A loop lysine of the target, the KEOPS complex Pcc1-like subunit from Candidatus Verstraetearchaeota, meets acidic side chains from both chains of the starting antibody Fv. All structures and binding effects described here are predicted by computation, and none has been measured.

Target sequence: MIIMEFPIKSKLIINIDDPILADNIYRILIPEVKTTKSSKISIVKNNDNNVILYIEAKTIPGLRAILNSYLRWINSCLDVFSLKEKCLQNK

Starting heavy (VH) and light (VL) sequences: VH: QVQLQQWGAGLLKPSETLSLTCAVYGGSGIYTTDSWIRQPPGKGLEWIGEIFNGRLIEYNPSLKSRVTISVDTSKNQFSLKLSSVTAADTAVYYCARTDSDDDGRSDVNWGQGTLVTVSS VL: DVVMTQSPLSLPVTPGEPASISCRSSQSLLDHAGNNKLDWYLQKPGQSPQLLIYLASNRASGVPDRFSGSGSGTDFTLKISRVEAEDVGVYYCMQDDYYPSTFGQGTKVEIK

Numbering is sequential along each chain. The lysine, target K37, forms salt bridges with heavy E50 and light D96. Each candidate is made from, and compared with, the best design so far, called the baseline.

## Candidate 1

Heavy E50->Q replaces the CDR-H2 glutamate paired with target K37. The mutation is expected to reduce affinity sharply, and the baseline stands. No reliable binding pose emerges. Glutamine is similar in size but neutral, which suggests that the charge is what matters.

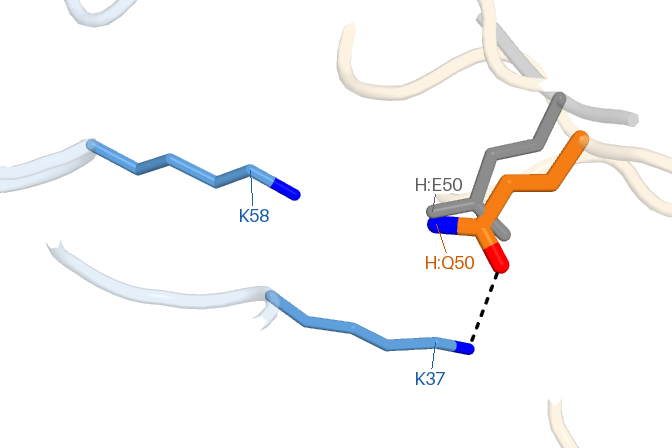
Heavy E50->Q near target K37 and K58, with the old side chain gray, the new one orange and target residues blue. Dashes in these pictures mark polar contacts in a single prediction; the text goes by what most predictions agree on, which may be fewer bonds.

## Candidate 2

In heavy L56->Y/light Y98->Q, the CDR-H2 leucine lies against target M4, E5, F6 and K58, while the CDR-L3 tyrosine hydrogen-bonds to target K34 and touches T36. Expected affinity is essentially unchanged, and neither mutation is kept.

The pose shifts. Heavy Y56 meets target E5 and P7, light Q98 bonds to the target T35 backbone, and heavy E50 gains a salt bridge to target K58, while light H32 leaves target Y70. Gains and losses may cancel.

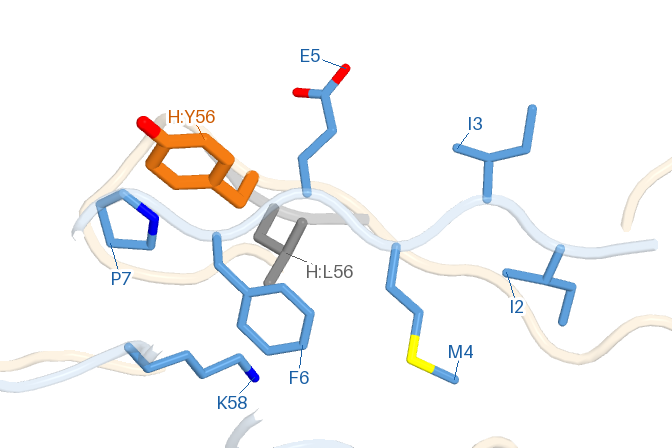
Heavy L56->Y beside target residues I2 to P7 and K58.

## Candidate 3

Heavy F52->W/light Y98->F changes a CDR-H2 ring resting on target K58 and the tyrosine that contacts target K34 and T36. The pair is expected to enhance affinity and becomes the baseline.

Heavy W52 spreads across target P7, K58 and T59. Light F98 retains target T36 but has no hydroxyl for K34. The broader indole surface is a plausible source of the gain, though neither mutation is tested alone.

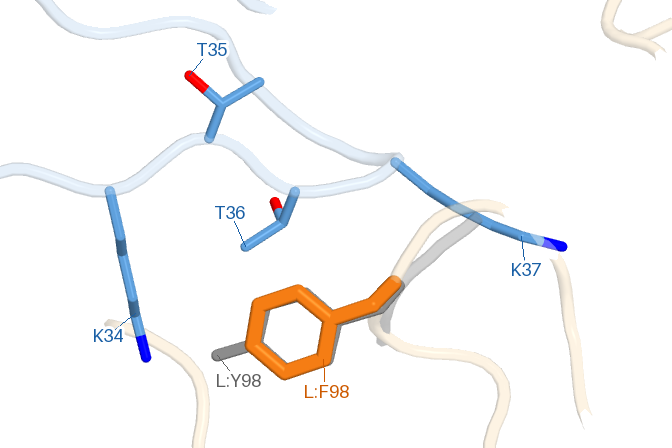
Light Y98->F with target K34, T35, T36 and K37.

## Candidate 4

Heavy Y31->V/heavy D102->Q alters a CDR-H1 tyrosine touching target T59 and a CDR-H3 aspartate grazing target P61. Little change in affinity is expected, so the baseline remains. Neither new residue holds a steady contact, and heavy L56 loses target K58. These contacts appear to contribute little.

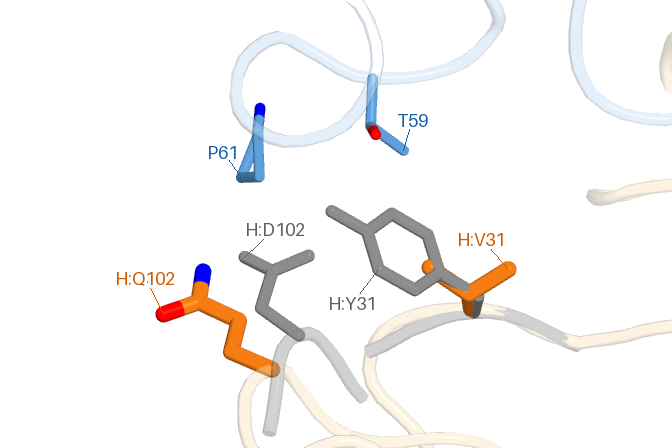
Heavy Y31->V/heavy D102->Q near target T59 and P61.

## Candidate 5

Heavy E58->M/light H32->S replaces a CDR-H2 glutamate with no stable target contact and a CDR-L1 histidine that lies against helical target residues A65, I66 and Y70 and hydrogen-bonds to S69. A large reduction in affinity is expected, and both mutations are discarded.

Heavy M58 reaches target I2 and M4, but heavy L56 loses target F6, and light S32 offers only a backbone hydrogen bond to target S69. Uncovering the largely nonpolar helical patch may be the main cost.

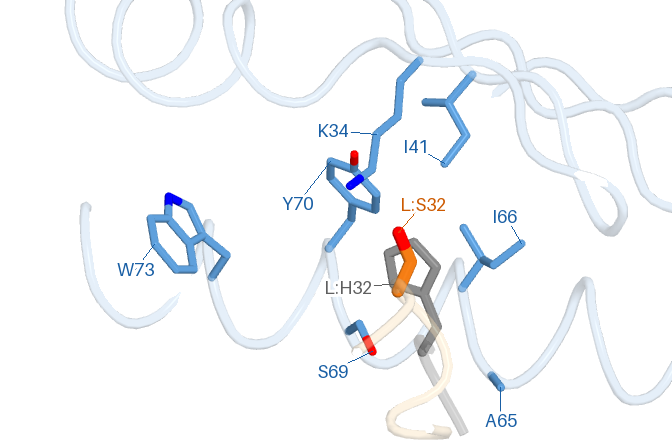
Light H32->S facing target A65, I66, S69, Y70 and their neighbors.

## Candidate 6

With heavy W52->Y/light A33->D, the residues replaced are the tryptophan spanning target P7, K58 and T59 and a CDR-L1 alanine just reaching target A65. The combination is expected to reduce affinity and is set aside.

Heavy Y52 keeps only target K58, and light D33 skims the helix. Light D31 gains hydrogen bonds to target T36 and S38, but light H32 loses target A65 and heavy L56 loses target F6. The smaller ring, or a charge beside nonpolar surface, could be responsible.

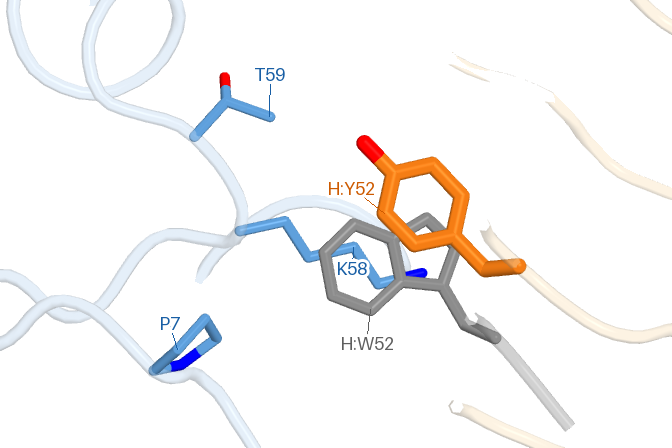
Heavy W52->Y with target P7, K58 and T59.

## Candidate 7

Heavy I57->L swaps isomers in CDR-H2, where the isoleucine brushes target I2, I3 and M4. Affinity is expected to stay about level, and the baseline is retained. Leucine sits more firmly against target I2 and M4, so closer packing at this edge seems to earn little.

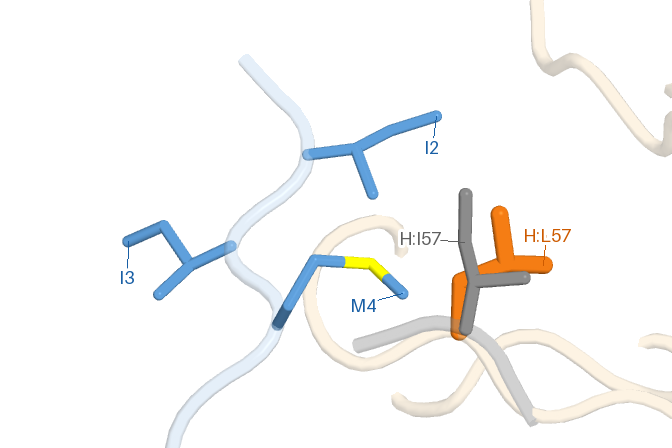
Heavy I57->L beside target I2, I3 and M4.

## Candidate 8

Heavy R55->G/heavy D102->L changes residues in marginal contact with target P7 and P61, respectively. The pair is expected to reduce affinity severely and is not carried forward.

The complex cannot be placed with confidence, which such faint original contacts do not explain. Glycine might loosen CDR-H2, or leucine might disturb CDR-H3.

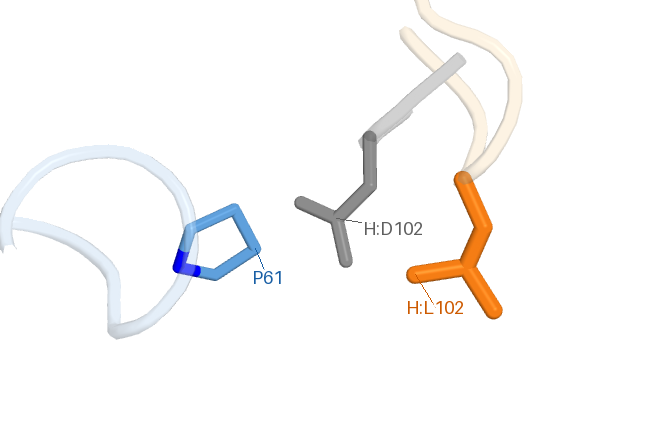
Heavy D102->L near target P61, with the variant superimposed on the earlier design's pose.

## Candidate 9

In heavy W52->F/heavy I57->P, the tryptophan covers target P7, K58 and T59, and the isoleucine lightly touches target I2, I3 and M4. Reduced affinity is expected, leaving the baseline in place.

Heavy F52 misses target P7, heavy P57 has no lasting contact, and heavy L56 loses target M4 and F6. Light H32 trades target A65 for backbone bonds at target E32 and K34. The smaller ring and proline's backbone constraint may both weaken CDR-H2 packing.

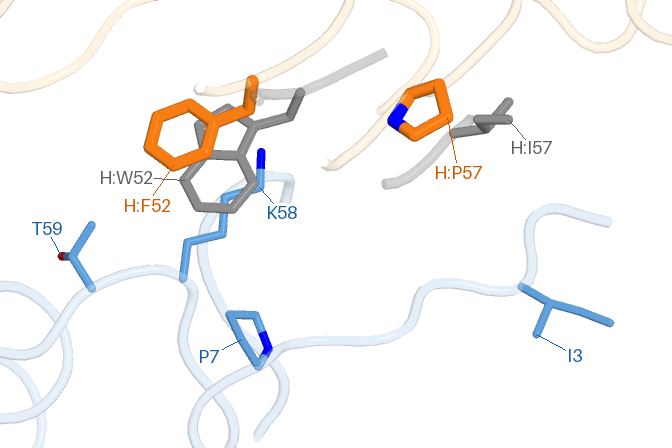
Heavy W52->F/heavy I57->P with target I3, P7, K58 and T59.

## Candidate 10

Light H32->Y replaces the histidine that contacts target A65, I66, S69 and Y70. This single mutation is expected to enhance affinity and enters the baseline.

Tyrosine keeps the helical packing, extends to target K34 and I41, hydrogen-bonds to Y70 and makes a backbone hydrogen bond with S69. Light D97 also settles against target T36. A larger ring with a polar tip probably suits this nonpolar patch and its polar rim.

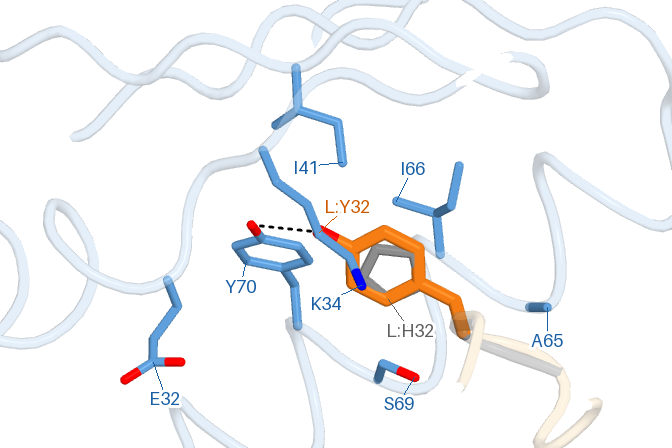
Light H32->Y among target E32, K34, I41, A65, I66, S69 and Y70.

## Candidate 11

Light A33->I/light F98->D changes the alanine at the fringe of target A65 and the phenylalanine resting on target T36. Expected affinity falls steeply, and the baseline holds.

Light I33 meets target A65, but light D98 only skirts target T35 to K37. Light Y32 loses its bond to target S69, light Y99 its bond to target K58, and light D97 its contact with target T36. Another acid after light D96 and D97 may unsettle CDR-L3, although the bulkier isoleucine could also contribute.

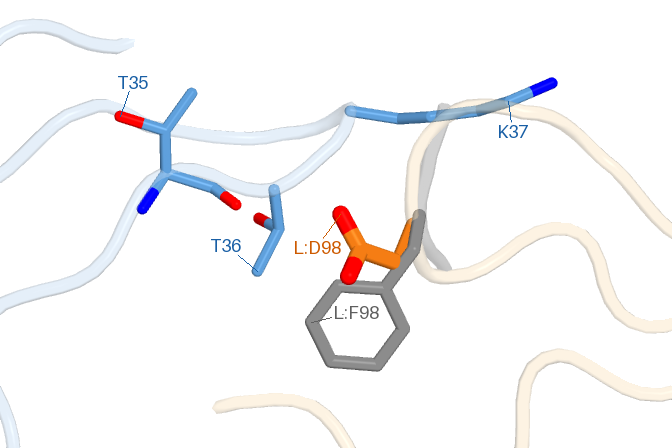
Light F98->D beside target T35, T36 and K37.

## Candidate 12

Heavy W52->F/light Y32->F alters the tryptophan, now against target P7 and K58, and the tyrosine that covers the helical patch and bonds with target S69 and Y70. Together they are expected to reduce affinity, so neither is adopted.

Heavy F52 retains only target K58. Light F32 still covers the patch and reaches target W73, but makes no hydrogen bonds. Either the missing hydroxyl or the smaller heavy-chain ring could account for the decline.

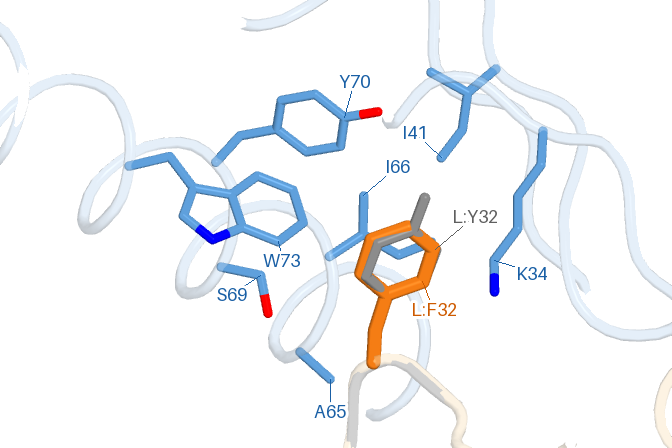
Light Y32->F with target K34, I41, A65, I66, S69, Y70 and W73.

## Candidate 13

In heavy I57->V/light D96->W, the isoleucine grazes target I2 and I3, and the CDR-L3 aspartate forms a salt bridge with target K37. The candidate is expected to reduce affinity greatly and is dropped.

Heavy V57 stays peripheral, while light W96 scarcely reaches the lysine. Exchanging the salt bridge for a bulky neutral ring is the likelier cause, in line with heavy E50->Q.

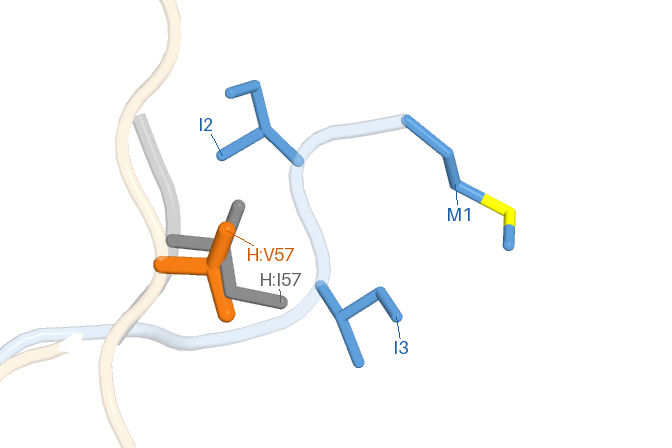
Heavy I57->V near target M1, I2 and I3.

## Candidate 14

Heavy D102->M/light Y99->W replaces the aspartate against target P61 and a CDR-L3 tyrosine that flanks target K37 and hydrogen-bonds to K58. A marked reduction in affinity is expected, and the baseline is unchanged.

Heavy M102 touches target I60 and P61. Light W99 stays beside target K37 without the K58 bond, light D97 and F98 both leave target T36, and light Y32 leaves target A65. The indole may crowd CDR-L3, though methionine could share responsibility.

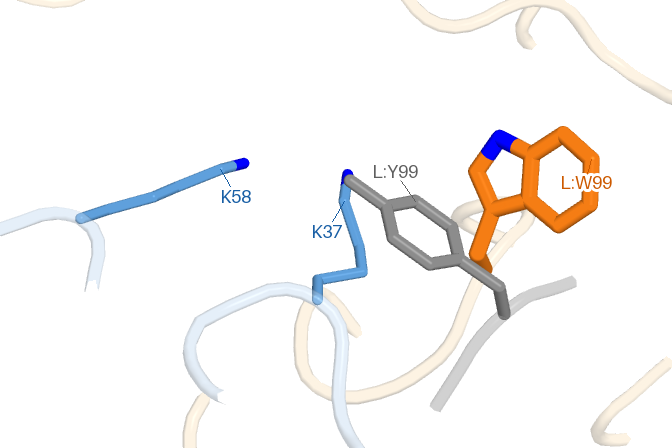
Light Y99->W with target K37 and K58.

## Candidate 15

Light D97->Y/light Y99->S changes an aspartate that touches target T36 and bonds backbone to backbone with K37, along with the tyrosine contacting target K37 and K58. An enhancement in affinity is expected, and this candidate becomes the baseline.

Light Y97 preserves the aspartate's contacts and adds packing and a hydrogen bond with target K34, whose bond to the light L30 backbone disappears. Light S99 still touches target K37 but not K58. The new ring may supply the gain, or serine may make room. Since the target K58 bond is lost here too, its loss alone is unlikely to explain candidate 14.

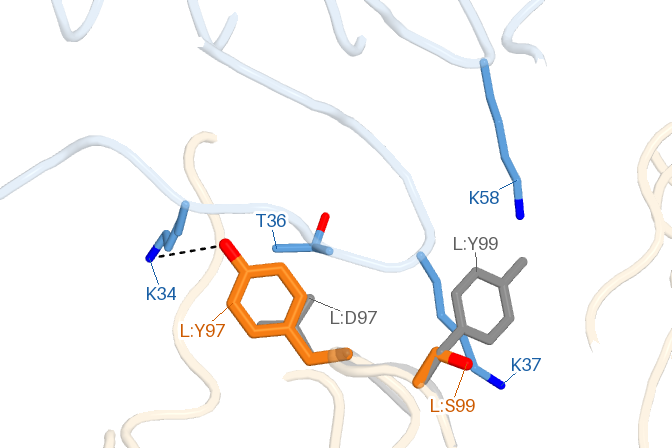
Light D97->Y/light Y99->S with target K34, T36, K37 and K58.

## Candidate 16

In light L30->F/light Y32->K, the CDR-L1 leucine grazes target K34. The tyrosine bonds to the target E32 backbone and contacts K34, I41, A65, I66, S69, Y70 and W73. These mutations are expected to reduce affinity and are not kept.

Light F30 has no persistent contact, and light K32 reaches only target I66, S69 and Y70. A flexible, charged side chain probably covers this patch less well than a ring.

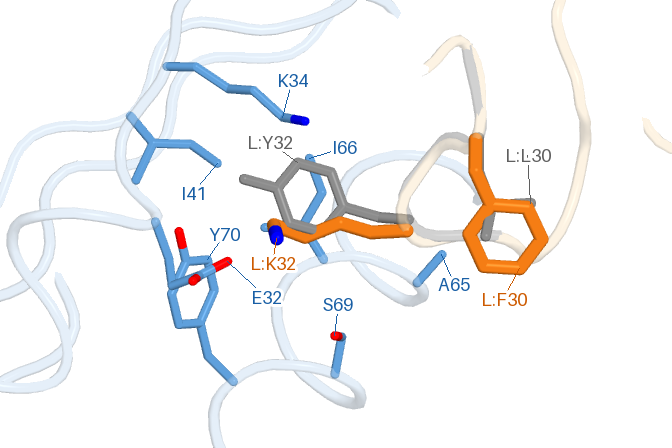
Light L30->F/light Y32->K near target E32, K34, I41, A65, I66, S69 and Y70.

## The resulting design and what the target favors

Candidate 15 is the best overall, carrying heavy F52->W and light H32->Y/D97->Y/Y98->F/Y99->S. It is expected to enhance affinity greatly over the start, with moderate confidence in the modelled interface.

Final sequences: VH: QVQLQQWGAGLLKPSETLSLTCAVYGGSGIYTTDSWIRQPPGKGLEWIGEIWNGRLIEYNPSLKSRVTISVDTSKNQFSLKLSSVTAADTAVYYCARTDSDDDGRSDVNWGQGTLVTVSS VL: DVVMTQSPLSLPVTPGEPASISCRSSQSLLDYAGNNKLDWYLQKPGQSPQLLIYLASNRASGVPDRFSGSGSGTDFTLKISRVEAEDVGVYYCMQDYFSPSTFGQGTKVEIK

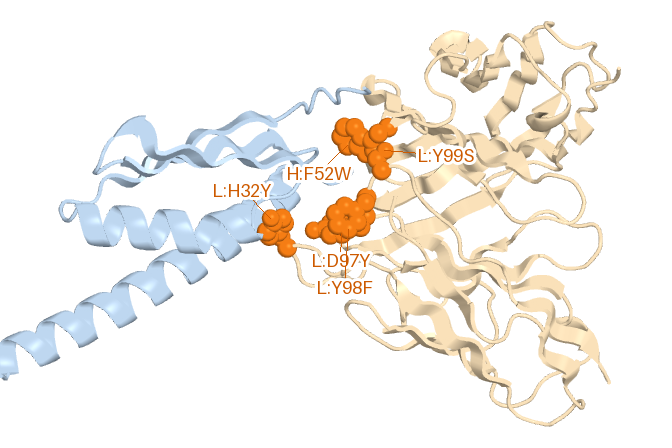
The whole final complex, with the target pale blue, the binder pale orange and side chains that differ from the start as orange spheres.

The predictions favor acids at heavy 50 and light 96 around target K37, which is also hydrogen-bonded by light S101 and the light 97 backbone. They favor tyrosine at light 32 against target I41, A65, I66 and Y70, the only gain traced to a single mutation. Evidence from paired mutations supports tryptophan at heavy 52 over target P7 and K58, tyrosine at light 97 along target K34 and T36, phenylalanine at light 98, and a small serine at light 99. Changes to the contacts at heavy 31, 56 and 57 bring no predicted benefit.

The predictions argue against removing either acid that pairs with target K37, shrinking heavy 52, or putting a small or charged residue at light 32. With less certainty, because each comes with another mutation, they also disfavor aspartate at light 98, tryptophan at light 99, substitutions at light 33, glycine or proline in CDR-H2, and nonpolar residues at heavy 102.